Designing a minibinder against a nucleotidyltransferase domain-containing protein

The target is a nucleotidyltransferase domain-containing protein from the Rhizobium/Agrobacterium group.

Target sequence: MTLEERIADAISKAITVTGTMASMDVEILVIGSLAEGRFQEHSDLDFLVRHCPQHLIYAIEGKIEDIVHPFKFDVVYENEIPAHRLDRFTRHAIDARELAERDLPTLGR

Starting binder: SAREELAALVRRLIDQPPESDDPIRRERFALRVQRIIRLAAQAPELTPEEVEQLIRMARRLLDAAAQ

The two are predicted to dock like this:
């Protein structure tokens, strides 16, 4: 699998994560190397949860894992980020569908 | 269950140690460790001994990542 194919797969899975989470009232964005346009062959999928209902706090990462497999992934929760670090986690955060519009017609490296 | 989800969180943390030269990845790792501790402390079906074991494991992983 080429890096371009791997990026397309990562974006496709991130879109699926976004839609699945939205159906459960969980707001999730993409962060990290994928959001920043520097995704590489060993990159993880990184997500920022902006909103998660309390009854789902134990459940959503298992669902994300099932969708993104075999990518490794990481999840950061906005309400757990100290205020002085918040900007650095959120300034590149992007909805996966917007990321697809940015990158899939013209895949970058 | 909360127990199963916490075990999965710990397993994923073990599988994804941060690179030593990436401060953003180190911050995310620390946030995940703290989340495990928080979720373990409030999980209704865990005994105090299970909570202590999870916290000890999470702290060991954090120490290992720092070195």
């Amino acid at each position: 699998m080429t890096l371009e194919e791997r990026i397309a797969d990562a974006i496709s899975k991130a879109i699926t994560v976004t839609g699945t989470m939205a159906s459960m009232d969980v707001e999730i964005l993409v962060i990290g190397s994928l959001a920043e346009g520097r995704f590489q062959e060993h990159s993880d999928l990184d997500f920022l949860v902006r909103h998660c209902p309390q009854h789902l706090i134990y459940a959503i990462e298992g669902k994300i894992e099932d969708i993104v497999h075999p990518f490794k992934f990481d999840v950061v929760y906005e309400n757990e980020i100290p205020a002085h670090r918040l900007d650095r986690f959120t300034r590149h955060a992007i909805d996966a569908r917007e990321l697809a519009e940015r990158d899939l017609p013209t895949l970058g490296r | 269950s909360a127990r199963e989800e916490l075990a999965a969180l710990v397993r994923r943390l073990i599988d994804q140690p941060p690179e030593s030269d990436d401060p953003i990845r180190r911050e995310r790792f620390a946030l995940r460790v703290q989340r495990i501790i928080r979720l373990a402390a409030q999980a209704p079906e865990l005994t105090p001994e299970e909570v202590e074991q999870l916290i000890r494991m999470a702290r060991r992983l954090l120490d290992a990542a720092a070195q």

All structures and binding effects described here are computed, and would need to be confirmed by experiment.

The first trial makes the change R35->E in the binder's second helix, and predicted affinity falls sharply. The arginine forms salt bridges with the target's E61 and E80, hydrogen bonds to the I57 backbone and rests against Y77. The variant has no reliable bound model, but a glutamate between two acidic groups is probably repelled. The starting design remains the incumbent, the best so far.

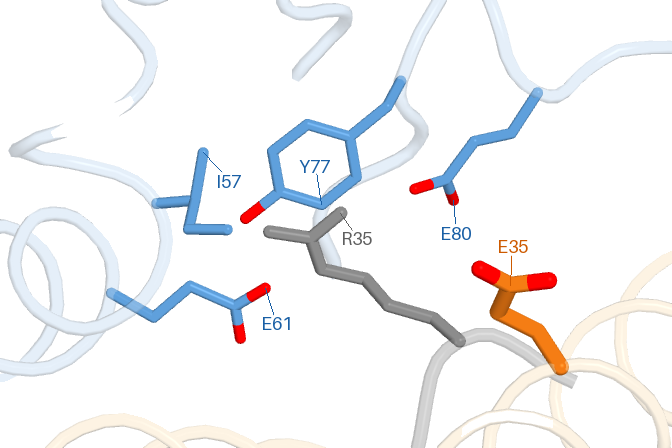
R35->E overlaid on the earlier pose, with the old side chain gray, the new one orange, and target residues I57, E61, Y77 and E80 blue. Only one of the repeated predictions is pictured each time, with dashes for its possible hydrogen bonds; the description keeps to bonds found in a majority of the models.

Trial 2 tests I24->F, also in helix 2. Predicted affinity rises, and this variant becomes the incumbent. Both side chains lie against the target's R88, and a flat aromatic ring may suit the arginine better than a branched aliphatic group does. The gain comes despite the loss of a salt bridge between binder R25 and target D44.

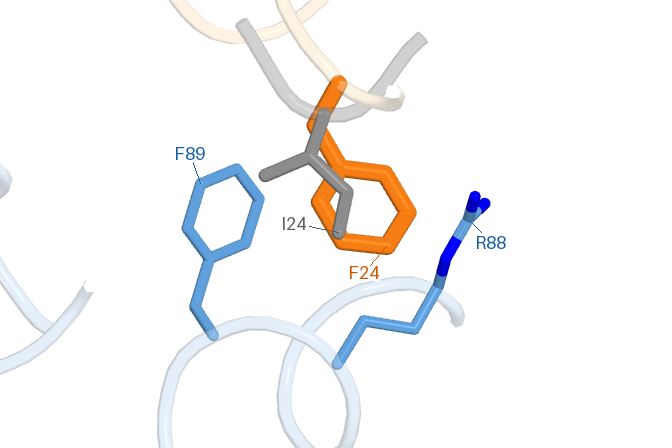
I24->F with target residues R88 and F89.

Combining R12->S, R28->M and L39->F in trial 3 lowers predicted affinity. The binder shifts position. In helix 1, S12 gives up the arginine's salt bridges to target E61 and E65. In helix 2, M28 reaches target V75, V76 and F89 but cannot pair with D46 and D74, while F39 still meets I57 and Y58. Lost charge pairing is a plausible cause, though no change is isolated.

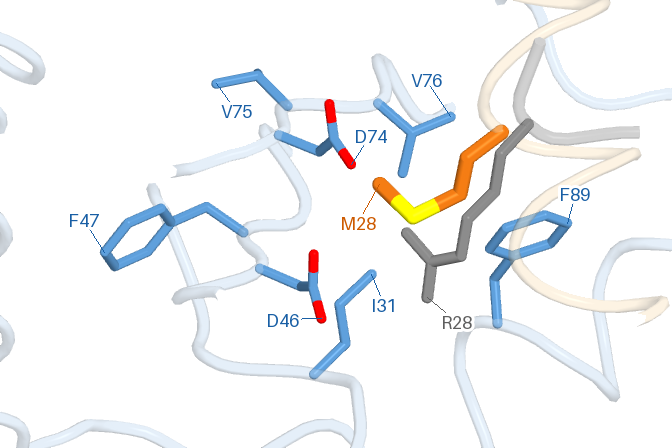
R28->M with target residues I31, D46, F47, D74, V75, V76 and F89.

Trial 4 introduces F24->E, R35->Q and A65->P, and predicted affinity falls steeply. No dependable complex emerges. The changes remove the ring beside target R88 and the charge between E61 and E80, and put a helix-breaking proline in helix 3, at a position with no lasting target contact. Any of these could contribute.

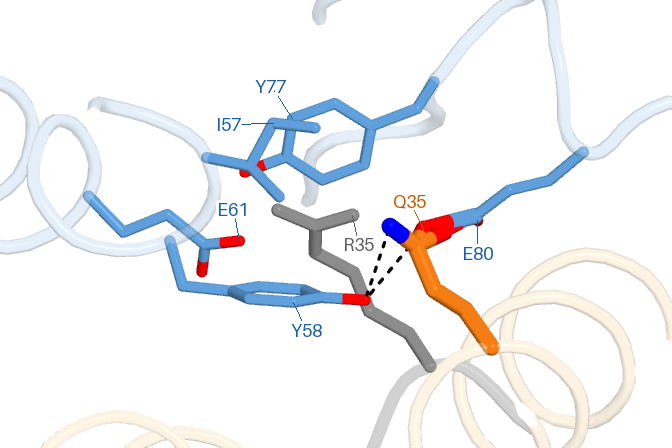
R35->Q with target residues I57, Y58, E61, Y77 and E80.

With E5->K and E27->M in trial 5, predicted affinity falls. Position 5, in helix 1, touches target Y58 either way. In helix 2, M27 lies against target R85 and F89 but lacks the glutamate's salt bridges to R85 and R88, which the added nonpolar contact may not repay.

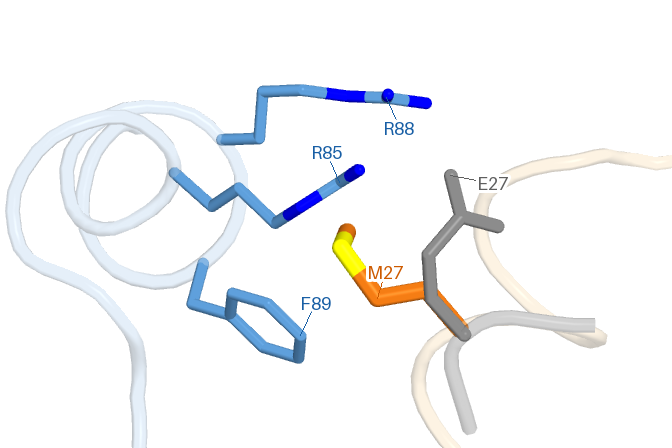
E27->M with target residues R85, R88 and F89.

Trial 6 brings together A2->I, F24->A and R32->A. The result is a large fall in predicted affinity, with no credible placement of the binder. Position 2 gains bulk beside target Y58, while the alanines remove the ring at R88 and a salt bridge to D74. Trimming these helix 2 side chains may leave too little to hold the target.

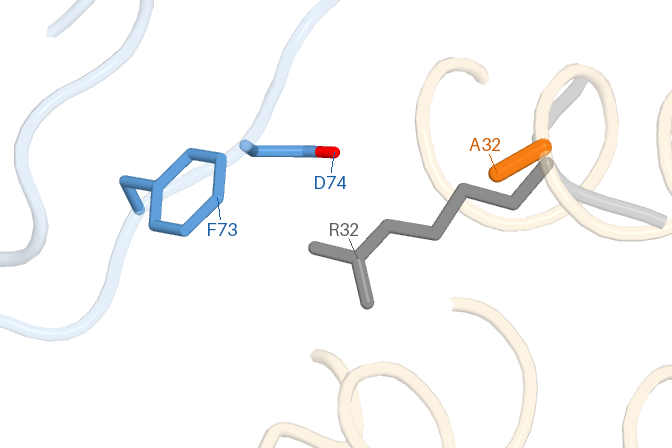
R32->A with target residues F73 and D74.

In trial 7, E27->D and R28->K raise predicted affinity, giving a new incumbent. Both changes preserve charge while shortening the side chain. D27 still pairs with target R85 and R88 and now touches F89. K28 still pairs with D46 and D74 and adds contact with V76 and F89. The binder's F24 also reaches target I31 and G32, suggesting a closer fit at this end of the helix.

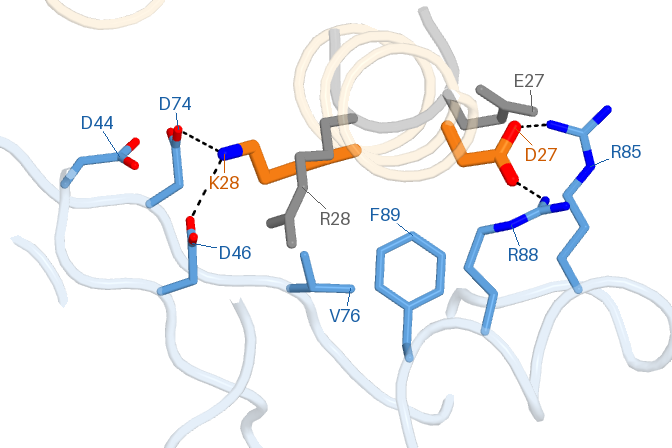
R28->K and E27->D with target residues D44, D46, D74, V76, R85, R88 and F89.

Trial 8 makes the change A64->R in helix 3, and predicted affinity is essentially unchanged. Neither side chain holds a contact with the target in this pose, so the new charge has no evident partner. The incumbent keeps its alanine.

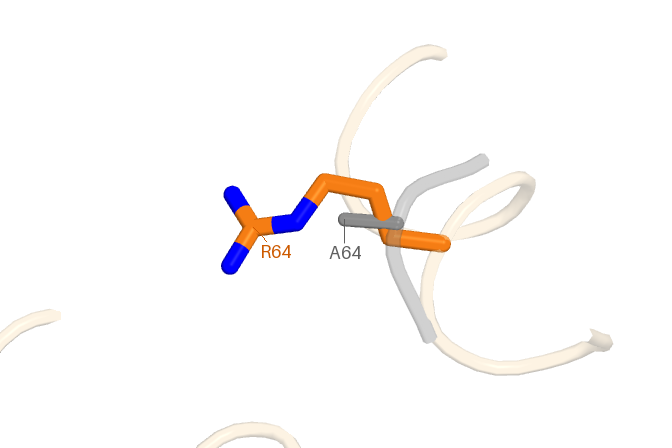
A64->R, with no target residue near enough to draw.

For P17->L, in the loop after helix 1, trial 9 shows a fall in predicted affinity. Neither residue engages the target, so contacts do not explain it. Proline restricts the backbone and may help hold the loop in shape.

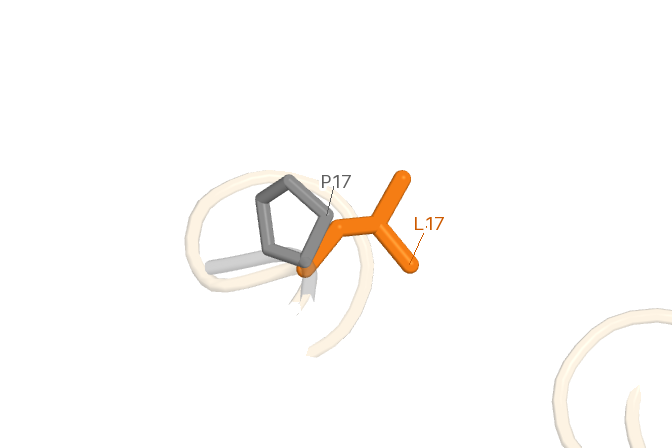
P17->L, with no target residue near enough to draw.

Trial 10 pairs E5->L with L39->F, and predicted affinity falls heavily. The original residues both lie against target Y58, and L39 also touches I57. The variant cannot be placed with any certainty. Crowding by the larger ring is possible, but its effect cannot be separated from that at position 5.

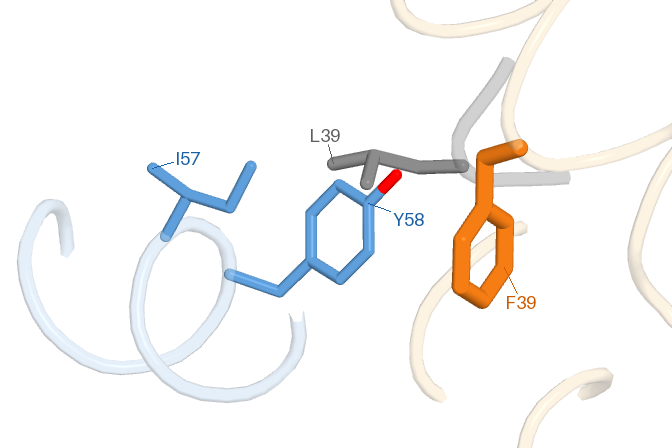
L39->F with target residues I57 and Y58.

When trial 11 applies D15->Y and P23->E, predicted affinity falls. In helix 1, D15 only grazes target K72, and the tyrosine finds no lasting partner. Early in helix 2, E23 replaces the proline's contact against target R88 with a salt bridge, while binder F24 loses touch with target D46. An added charge pair does not guarantee a gain, perhaps because its neighbors must adjust.

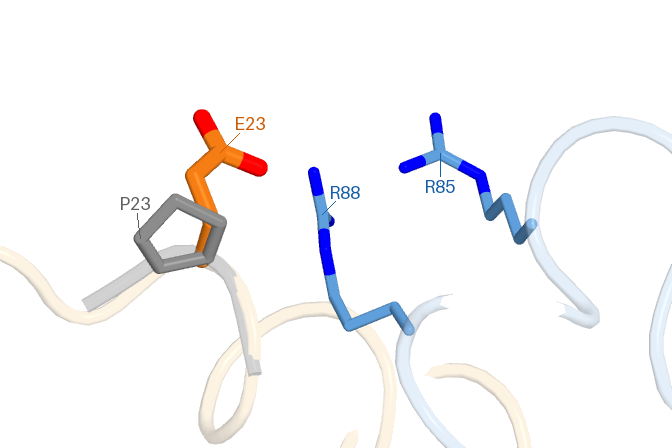
P23->E with target residues R85 and R88.

The changes in trial 12 are E5->M and L31->S, and predicted affinity falls a long way. M5 retains the contact with target Y58. Midway along helix 2, L31 sits against target I81 and F89, whereas serine merely brushes V76 and E80. Leaving that hydrophobic patch uncovered is the likelier cause.

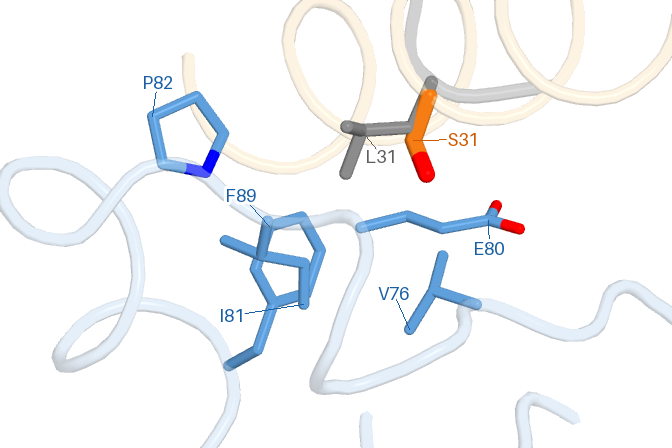
L31->S with target residues V76, E80, I81, P82 and F89.

Trial 13 combines D27->S, R32->H and R35->L. Predicted affinity rises, and all three changes pass into the incumbent. S27 trades its salt bridges for a hydrogen bond to target R85. H32 gives up salt bridges to E61 and D74, but hydrogen bonds to E61 and still binds the V75 backbone. L35 loses the arginine's polar contacts and stays against Y77.

The binder also moves. Its A2 and E5 leave target Y58, and its Q42, L46 and E50 arrive there. The gain may come from this new seating, and cannot be assigned to one change. Position 35 evidently need not be positive, which points to repulsion as the problem with glutamate in trial 1.

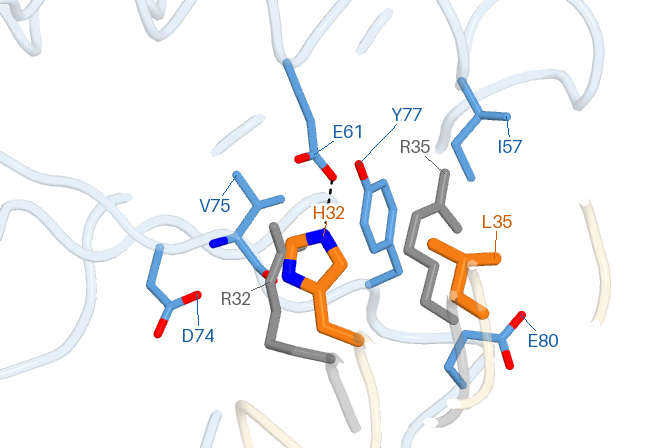
R32->H and R35->L with target residues I57, E61, D74, V75, Y77 and E80.

R38->N, E50->W and L54->N make up trial 14, in which predicted affinity falls sharply. No trustworthy bound structure results. The changes remove a salt bridge from helix 2 to target E80 and alter two helix 3 residues lying against Y58, making one bulky and the other polar. Damage at either site could be responsible.

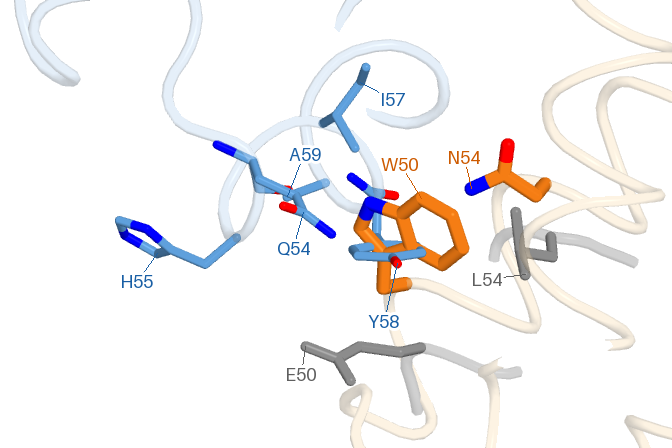
E50->W and L54->N overlaid on the earlier pose, with target residues Q54, H55, I57, Y58 and A59.

Trial 15 tests L39->F with Q42->L, and the fall in predicted affinity is large. In the incumbent, L39 lies against target I57 and Y58, and Q42, near the end of helix 2, hydrogen bonds to Y58. The variant's binding position is unresolved. F39 has now appeared in three unfavorable variants, suggesting limited room, although it is never tested alone.

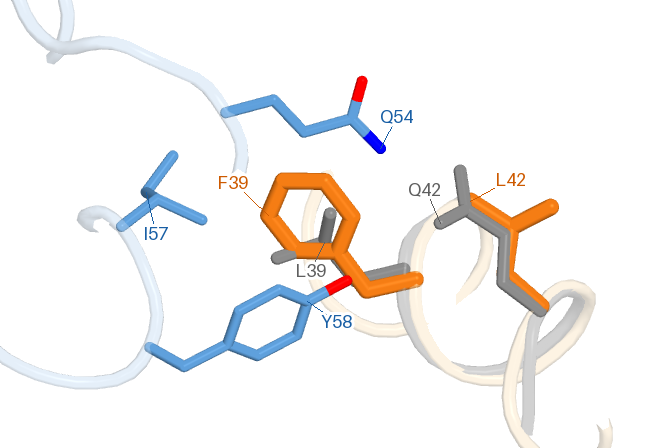
L39->F and Q42->L overlaid on the earlier pose, with target residues Q54, I57 and Y58.

Trial 16 applies S27->D and A64->R. Predicted affinity rises, and the incumbent takes both changes. D27 restores the salt bridges to target R85 and R88, and binder F24 settles against target I31, G32 and D46, though Q42 loses its bond to Y58. R64, which had no partner in trial 8, now pairs with target D44 and D74, touches K72 and hydrogen bonds to the F73 backbone. The shift in trial 13 probably brought it within reach, so a neutral change can be worth revisiting once the pose moves.

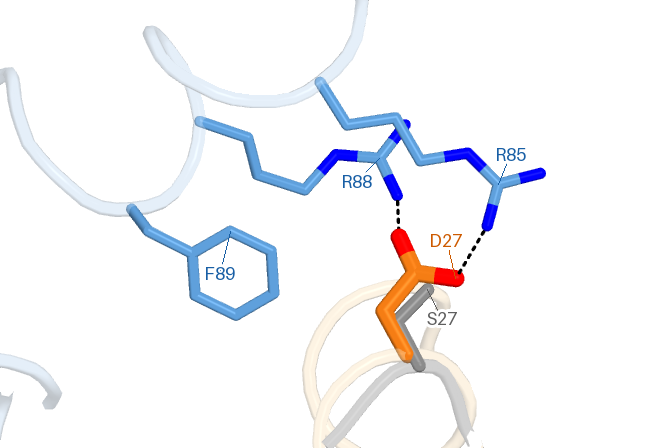
S27->D with target residues R85, R88 and F89.

With P23->E and L35->R in trial 17, predicted affinity falls steeply. E23 forms a salt bridge with target R88, which the proline scarcely reaches. R35 keeps the leucine's contacts with Y77 and E80, pairs with E80 and bonds to the I57 backbone, but does not recover its original bridge to E61. Meanwhile binder H32 switches from target E61 to D74, and binder Q34 loses its hydrogen bonds to E80. The arginine may disrupt this network, although E23, also present in trial 11, could share the cost.

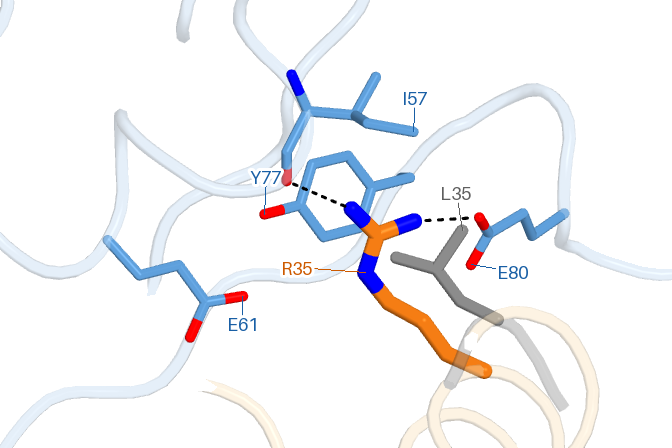
L35->R with target residues I57, E61, Y77 and E80.

The best design is the incumbent from trial 16, with predicted affinity far above that of the start and a confidently modelled interface. It carries I24->F, E27->D, R28->K, R32->H, R35->L and A64->R.

Final binder: SAREELAALVRRLIDQPPESDDPFRRDKFALHVQLIIRLAAQAPELTPEEVEQLIRMARRLLDRAAQ

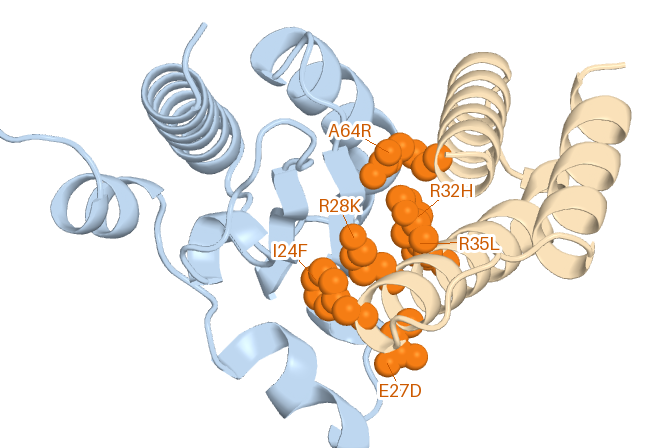
The final complex, with the target pale blue, the binder pale orange and side chains that differ from the start as orange spheres.

The predictions favor a binder whose second helix matches the target's alternating charged and nonpolar patches. They favor an aromatic ring at position 24 against target I31, G32 and F89, a short acid at 27 for R85 and R88, and lysine at 28 for D46 and D74. Leucines at 31, 35 and 39 cover target I81 and F89, Y77, and I57 and Y58, respectively. Between them, binder H32 hydrogen bonds to target E61 and the V75 backbone, while binder Q34 and R38 engage E80. In the final pose, binder L46, E50, Q53 and L54 gather around target Y58, and arginines at 60 and 64 in helix 3 meet target E61 and the D44/D74 pair, respectively.

The clearest things to avoid are an acid at binder position 35 and replacing the loop proline at 17 with leucine. Evidence from combined changes also argues against removing the ring at 24, methionine at 27 or 28, a small polar residue at 31, phenylalanine at 39, glutamate at 23, and returning arginine to 35 in the final pose. Charge pairs appear to help predicted binding only when they preserve the surrounding packing and hydrogen bonds.